Researcher: The target is a DUF1284 domain-containing protein from uncultured Tateyamaria sp.

Target sequence: MTVRLRAHHLLCVLTYVGKGYNSDFVFNLDGIASRLSDGEDVQIVEGPDDICAPLLERGDGHCLADRVRWRDRIAQGQVASALGCPVATGDTLTLGAVRLANLRSAYTTQRVSGACGGCQWRSLCATVAENGYRDVRLIAKSSTPTKCWET

Starting minibinder: GNENEDYEEYYDYFEEFAREFFRENLGIDASEMSTFDITELILSEMDDDEFSAFQRFFERKIRELLQ

Here is the predicted structure of the unmutated complex.
């Protein structure tokens, strides 16, 4: 199985500590964090993704807004630069330990956090980065290949 | 690409064109603003009319780039 993520949600999973919009959202994202920790691949998608699903079921169309699509586009550029490979819609990638460490290092030094401007979780995410990601729910449990994507 | 809906390859210009938009249309000097700050203004602080103006500005700049 493959976790479907829009690009700016790659940043959200780096700093996720079990807090979010409501209990249904948190329950879902805990499950996603567990799947990613076990080495499940990510497919980059446009529009609503697996994280959005509980919000869409409640009629919250936030994930469909044009402004959110701009966050995705900014994240695609910054994450691709940090990883040294393309991160385009349809690409598949694995968040193994090395890649997670590289992305978290980039997040701490603000190289990939540009898409997070104005996010209501901004202060929490910054605190998580400042404390060295101590309480994050996404933790790589095994080594994985270091390829950017597979066609 | 020059296909109908494809601006994805021009993301590297977001900061450059956003700074130009602030200067030319809002009179704001954004030279020291991070991408984080720019994103906050454009995607969270701007009202829908200002955001639409930014989108039209960006599309115009891309078309000029492709000439």
């Amino acid at each position: 199985m493959t976790v479907r993520l829009r690009a700016h949600h790659l940043l959200c999973v780096l700093t996720y500590v079990g807090k979010g919009y409501n209990s249904d959202f948190v329950f879902n994202l805990d499950g996603i964090a567990s799947r990613l920790s076990d080495g499940e691949d990510v497919q980059i998608v446009e529009g609503p993704d697996d994280i959005c699903a509980p919000l869409l079921e409640r009629g919250d169309g936030h994930c469909l807004a044009d402004r959110v699509r701009w966050r995705d586009r900014i994240a695609q550029g910054q994450v691709a630069s940090a990883l040294g490979c393309p991160v385009a819609t349809g690409d598949t990638l694995t968040l193994g330990a090395v890649r997670l460490a590289n992305l978290r290092s980039a997040y701490t030094t603000q190289r990939v956090s540009g898409a997070c401007g104005g996010c209501q979780w901004r202060s929490l995410c910054a605190t998580v980065a400042e404390n060295g990601y101590r309480d994050v729910r996404l933790i790589a449990k095994s080594s994985t290949p270091t390829k950017c994507w597979e066609t | 690409g020059n296909e109908n809906e494809d601006y994805e390859e021009y993301y590297d210009y977001f900061e450059e064109f956003a700074r130009e938009f602030f200067r030319e249309n809002l009179g704001i000097d954004a030279s020291e603003m991070s991408t984080f700050d720019i994103t906050e203004l454009i995607l969270s602080e701007m009202d829908d009319d200002e955001f639409s103006a930014f989108q039209r500005f960006f599309e115009r700049k891309i078309r000029e780039l492709l000439q």

Modeller: Every structure and effect on binding here is a computed prediction, not a measurement.

Researcher: Binder Q55, in helix 4, hydrogen-bonds to and rests against target W70. Is Q55K predicted to bind more strongly, more weakly or the same?

Modeller: About the same, so the starting design remains the reference. Lysine keeps touching W70 and swaps the hydrogen bond for a salt bridge to target D66, apparently an even trade.

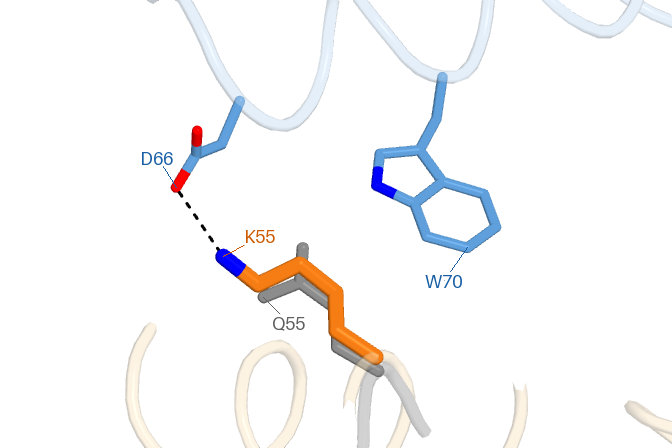
Q55K beside target D66 and W70, with the old side chain gray, the new one orange and target residues blue. In every panel, a dashed line is a polar contact in that particular model; the description keeps to bonds found in a majority of the models.

Researcher: In helix 3, T39 touches target I74, A115 and G117 and hydrogen-bonds to the G114 backbone. Binder loop residue M46 bonds through its backbone to target R67. What's the verdict on T39S with M46L?

Modeller: No real change in predicted binding, so neither is kept. The pose shifts, and serine gains a bond to the G117 backbone but leaves I74 and A115. Leucine preserves the R67 bond.

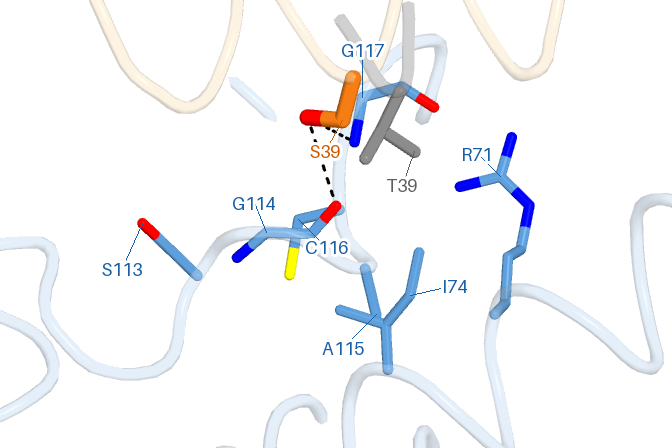
T39S near target I74, G114, A115 and G117.

Researcher: T35, also in helix 3, lies against target G114, as T39 does against G117. Is T35Y with T39W neutral?

Modeller: No, it's predicted to be detrimental, with no reliable binding pose. Two large rings probably cannot fit so close to the target's backbone.

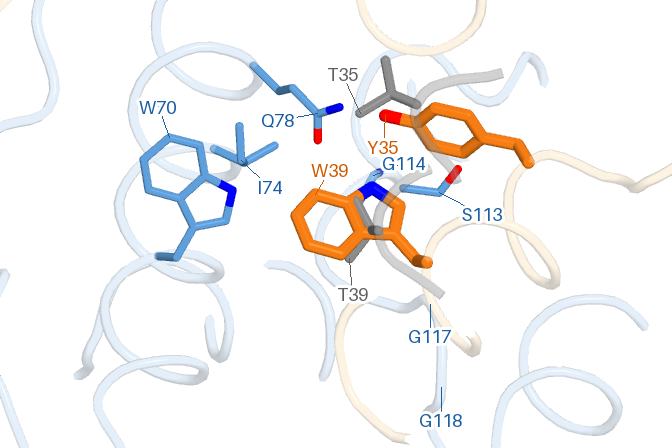
T35Y and T39W near target I74, G114 and G117.

Researcher: E40 in helix 3 touches target G117 and G118, loop residue D47 bonds through its backbone to target R67, and F58 in helix 4 contacts target W70. Would a variant with E40K, D47T and F58V be preferred?

Modeller: Yes, it's predicted to bind better and becomes the reference. K40 and T47 keep those contacts, while V58 loses W70. The pose shifts, bringing binder A18 onto W70 and F14 onto target R73. That reseating may help, but no single mutation can be credited.

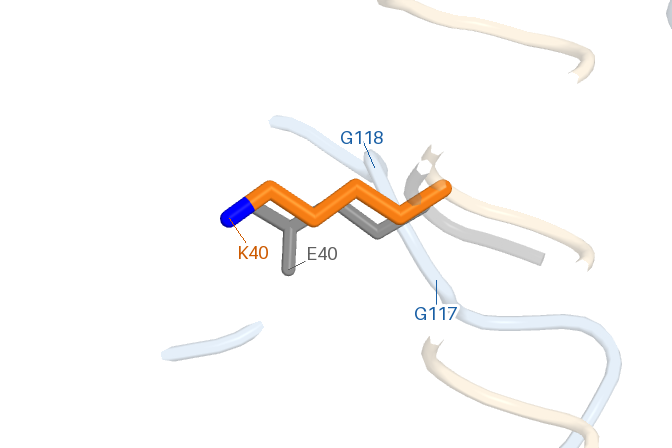
E40K beside target G117 and G118.

Researcher: Binder M46 still has its backbone bond to target R67. Where does M46D fall: stronger, weaker or unchanged?

Modeller: Stronger in the prediction, and it is carried forward. Aspartate makes no lasting target contact, but the pose moves and binder E8 gains a salt bridge and backbone bond to target R73. The benefit may therefore be indirect.

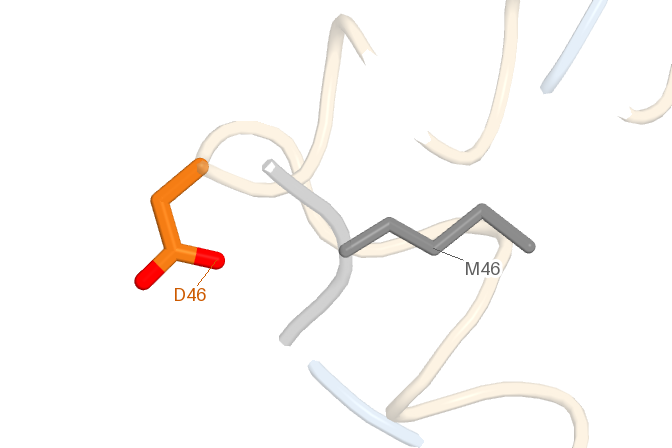
M46D, with the old binder overlaid on the new pose.

Researcher: T35 touches target G114, T39 bonds to that glycine's backbone, and V58 now reaches target W70. What's the verdict on T35N, T39S and V58F?

Modeller: Unfavorable: much weaker predicted binding. N35 only grazes target S113, S39 bonds to target G117 instead, and F58 still meets W70. The pose shifts and binder E8 loses target R73. Serine was tolerated earlier, so it may not be the culprit.

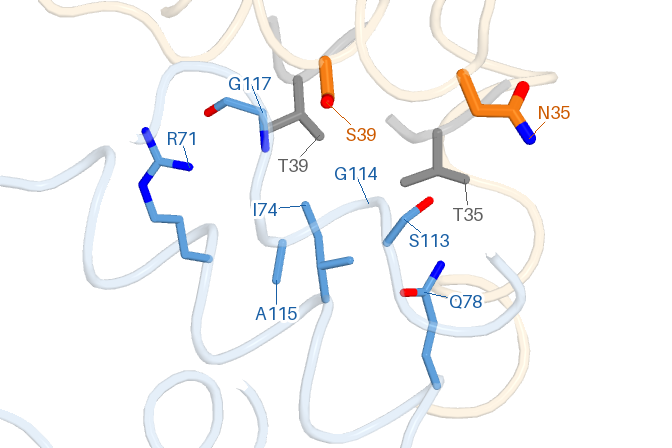
T35N and T39S near target S113, G114 and G117.

Researcher: E8, in helix 1, has those bonds to target R73 but sits near the like-charged target E46. Is E8V neutral?

Modeller: Yes, it's predicted to be neutral, and E8 stays. Valine only brushes R73. Losing the attraction may be offset by losing the repulsion, or neither may matter much.

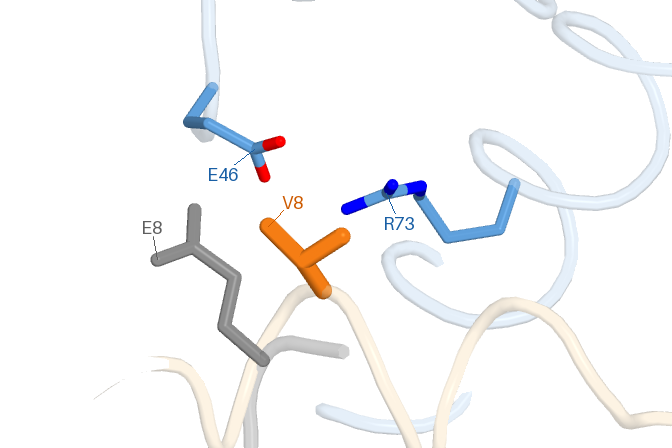
E8V beside target E46 and R73.

Researcher: Binder N4, in a loop, and F22, in helix 2, have no steady contact with the target, while T47 skims target R67. Would N4E, F22L and T47S together be preferred?

Modeller: Yes, this variant is predicted to bind better and becomes the reference. The new residues add no contacts themselves, although binder E45 gains a backbone-to-backbone bond with target G118. The contacts don't reveal which mutation helps.

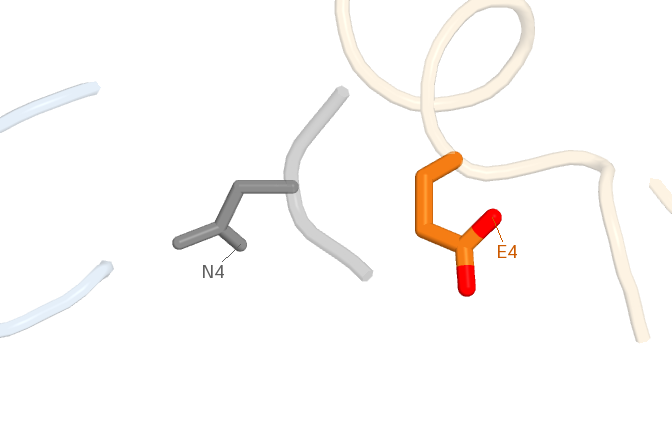
N4E, with the old binder overlaid on the new pose.

Researcher: F51, in helix 4, packs against target D66, R67 and W70. Is F51N stronger, weaker or unchanged?

Modeller: Far weaker by prediction, with no dependable pose. A small polar amide probably cannot replace the broad ring covering the tryptophan and its neighbors.

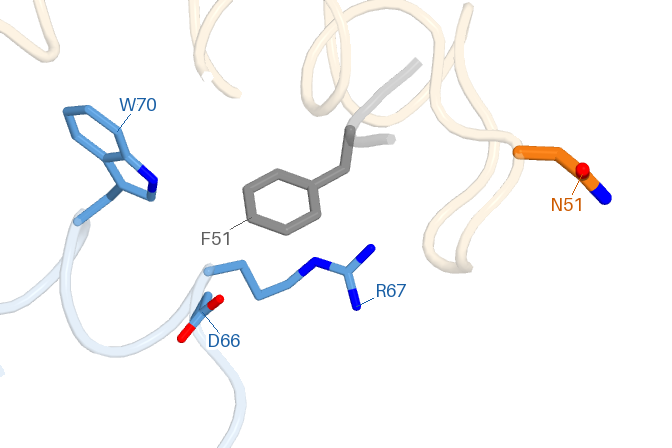
F51N overlaid on the reference pose, near target D66, R67 and W70.

Researcher: Y11 in helix 1 lies against target R69, W70 and R73, and F36 in helix 3 against target C116, G117 and R122. What's the verdict on Y11I with F36Y?

Modeller: Unfavorable: predicted binding weakens. Isoleucine keeps the same partners, but Y36 loses R122 and binder V58 leaves W70. Looser packing could be responsible, through either mutation.

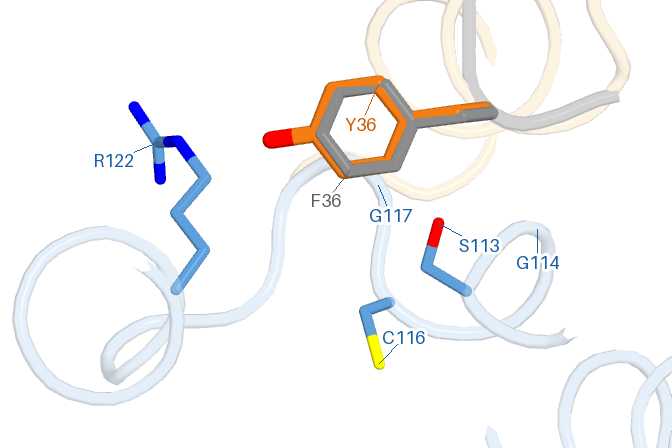
F36Y near target C116, G117 and R122.

Researcher: L43 in helix 3 packs against target W70 and R71, with backbone bonds to target R67 and R71. D48 in helix 4 forms a salt bridge with R67. Is L43V with D48E neutral?

Modeller: No, it's predicted to be highly detrimental. E48 keeps the bridge, but V43 loses W70 and the R71 bond, and binder T39 and E45 each lose a bond to the target's glycines. Valine may be too short, though it isn't tested alone.

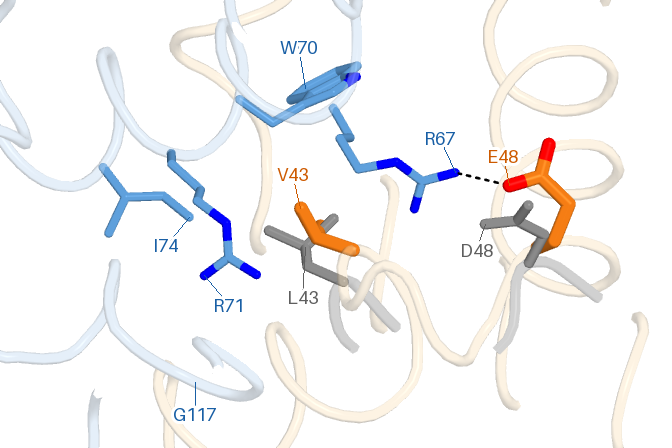
L43V and D48E near target R67, W70 and R71.

Researcher: E8 now pairs with target R69 and R73, L43 touches target W70 and R71, and loop residue E45 runs along target G118, C119 and Q120. Would E8L, L43I and E45D be preferred?

Modeller: No, the reference is predicted to bind better. D45 adds a salt bridge to R71, but L8 gives up both of its bridges and I43 loses W70. Isoleucine and valine both miss that ring, suggesting that leucine's shape matters.

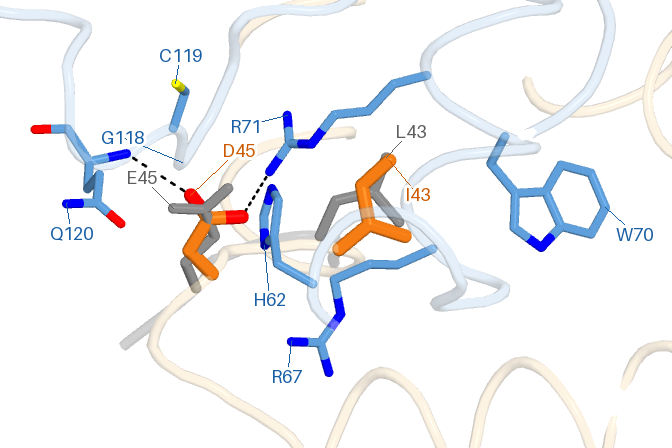
L43I and E45D near target W70, R71, G118, C119 and Q120.

Researcher: F14 in helix 2 contacts target W70 and I74, and F51 covers target D66, R67 and W70. Is F14Y with F51V stronger, weaker or unchanged?

Modeller: Much weaker in the prediction, and no convincing pose emerges. Losing the F51 ring could suffice, as with F51N, so the tyrosine's effect is unclear.

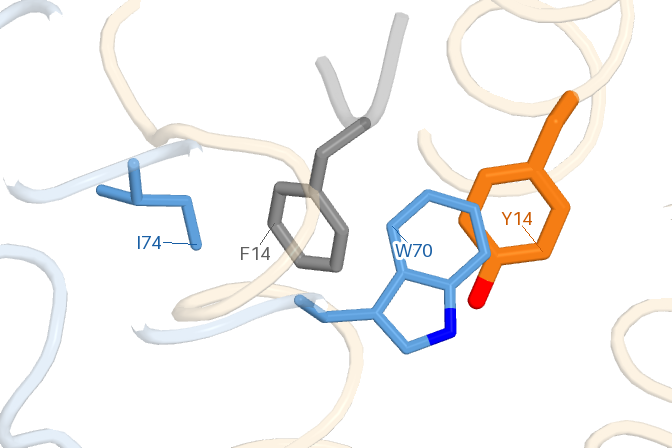
F14Y overlaid on the reference pose, near target W70 and I74.

Researcher: Y11 and F14 both touch target W70, while F36 lies on target C116, G117 and R122. What's the verdict on Y11W, F14V and F36H?

Modeller: Unfavorable: far weaker predicted binding, without a trustworthy pose. Changing the size or polarity of three aromatic contacts at once probably disrupts the fit.

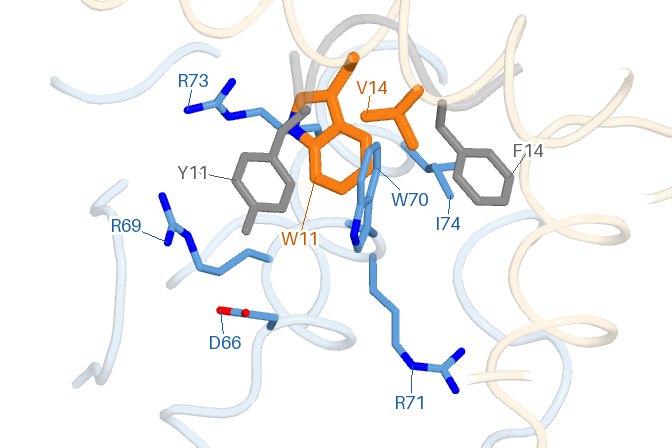
Y11W and F14V overlaid on the reference pose, near target R69, W70, R73 and I74.

Researcher: T39 bonds to the backbone of target G114 and G117, and K40 touches G117. Is T39S with K40D neutral?

Modeller: No, it's predicted to be beneficial and becomes the reference. Serine keeps both bonds. D40 adds a bond to the target G118 backbone and a salt bridge to target R122, which binder D46 now pairs with too. Acids beside that arginine plausibly explain the gain, though K40D isn't isolated.

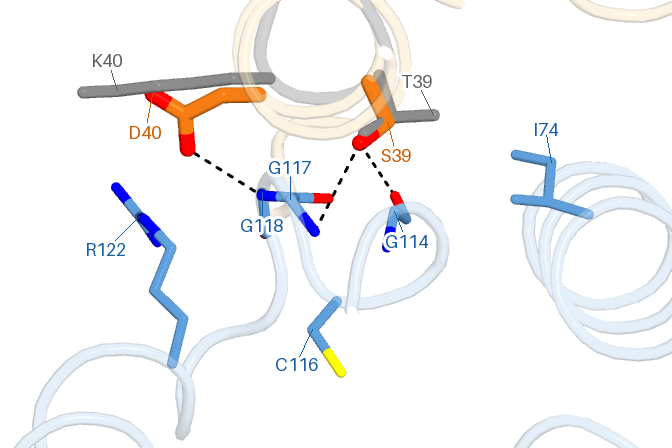
T39S and K40D near target G114, G117, G118 and R122.

Researcher: E8 pairs with target R69, and F36 touches target S113, C116 and G117. E45 pairs with target R71 and bonds to the target backbone at G118 and Q120. Would E8I, F36W and E45P be preferred?

Modeller: No, predicted binding is better for the reference. W36 adds contact with target R122, but I8 loses touch with the target, P45 makes only glancing contacts, and binder D46 loses R122. Proline lacks both a backbone NH and a charge, which probably costs the loop its grip.

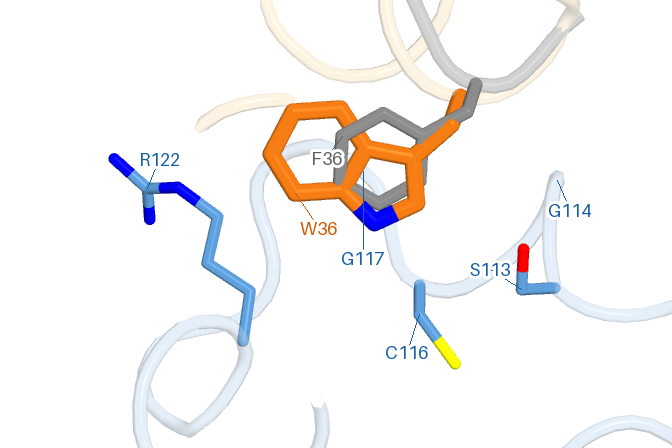
F36W near target S113, C116, G117 and R122.

Researcher: S39 hydrogen-bonds to the backbone of target G114 and G117. Is S39I stronger, weaker or unchanged?

Modeller: Far weaker by prediction. Isoleucine touches both glycines and target I74 but loses the hydrogen bonds, while binder T35 and F36 each lose a contact. This position appears to need a small side chain with a hydroxyl.

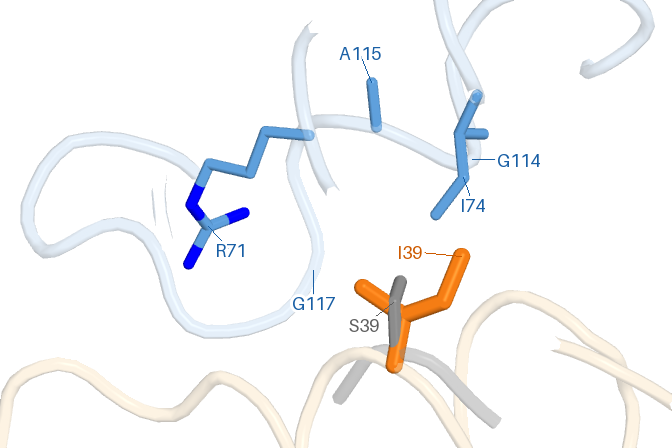
S39I near target I74, G114 and G117.

Researcher: L43, F51 and helix 4's F54 all pack against target W70. What's the verdict on L43G, F51L and F54Y?

Modeller: Unfavorable: predicted binding is much weaker, with no settled pose. Trimming two side chains probably strips away the tryptophan's cover, though F54Y may also contribute.

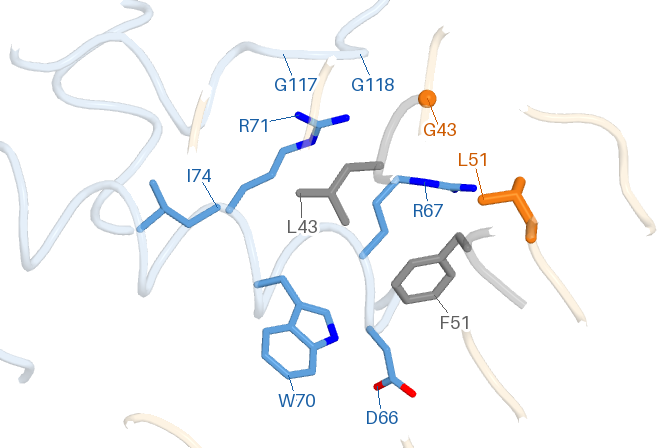
L43G and F51L overlaid on the reference pose, near target R67, W70 and R71.

Researcher: Which design is best overall?

Modeller: The one carrying N4E, F22L, T39S, E40D, M46D, D47S and F58V relative to the start. It has a confidently modelled interface and is predicted to bind far better.

Final sequence: GNEEEDYEEYYDYFEEFAREFLRENLGIDASEMSTFDISDLILSEDSDDEFSAFQRFVERKIRELLQ

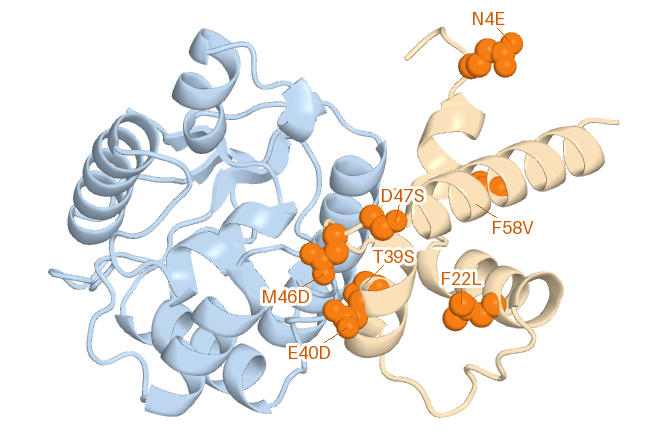
The final complex, with the target pale blue, the binder pale orange and side chains that differ from the start as orange spheres.

Researcher: What does this target want from a binder?

Modeller: The predictions favor hydrophobic cover around target W70, supplied by binder Y11, F14, L43, F51, F54 and V58. The evidence is clearest for keeping F51, while support for Y11, F14 and L43 comes from combined mutations.

Along the target's glycine-rich stretch, from G114 to G118, they favor serine or threonine at binder position 39 to bond with the backbone, with T35 and F36 packed alongside. Acidic binder residues suit the surrounding target arginines: D40 and D46 at R122, E45 at R71 and D48 at R67. Binder positions 8 and 55 each tolerate a substitution, so an extra salt bridge is no guarantee of improvement.

The predictions disfavor bulk or loss of the hydroxyl at binder position 39 and smaller side chains at 51. With less certainty, they also disfavor replacing L43 or F36, or putting proline at 45.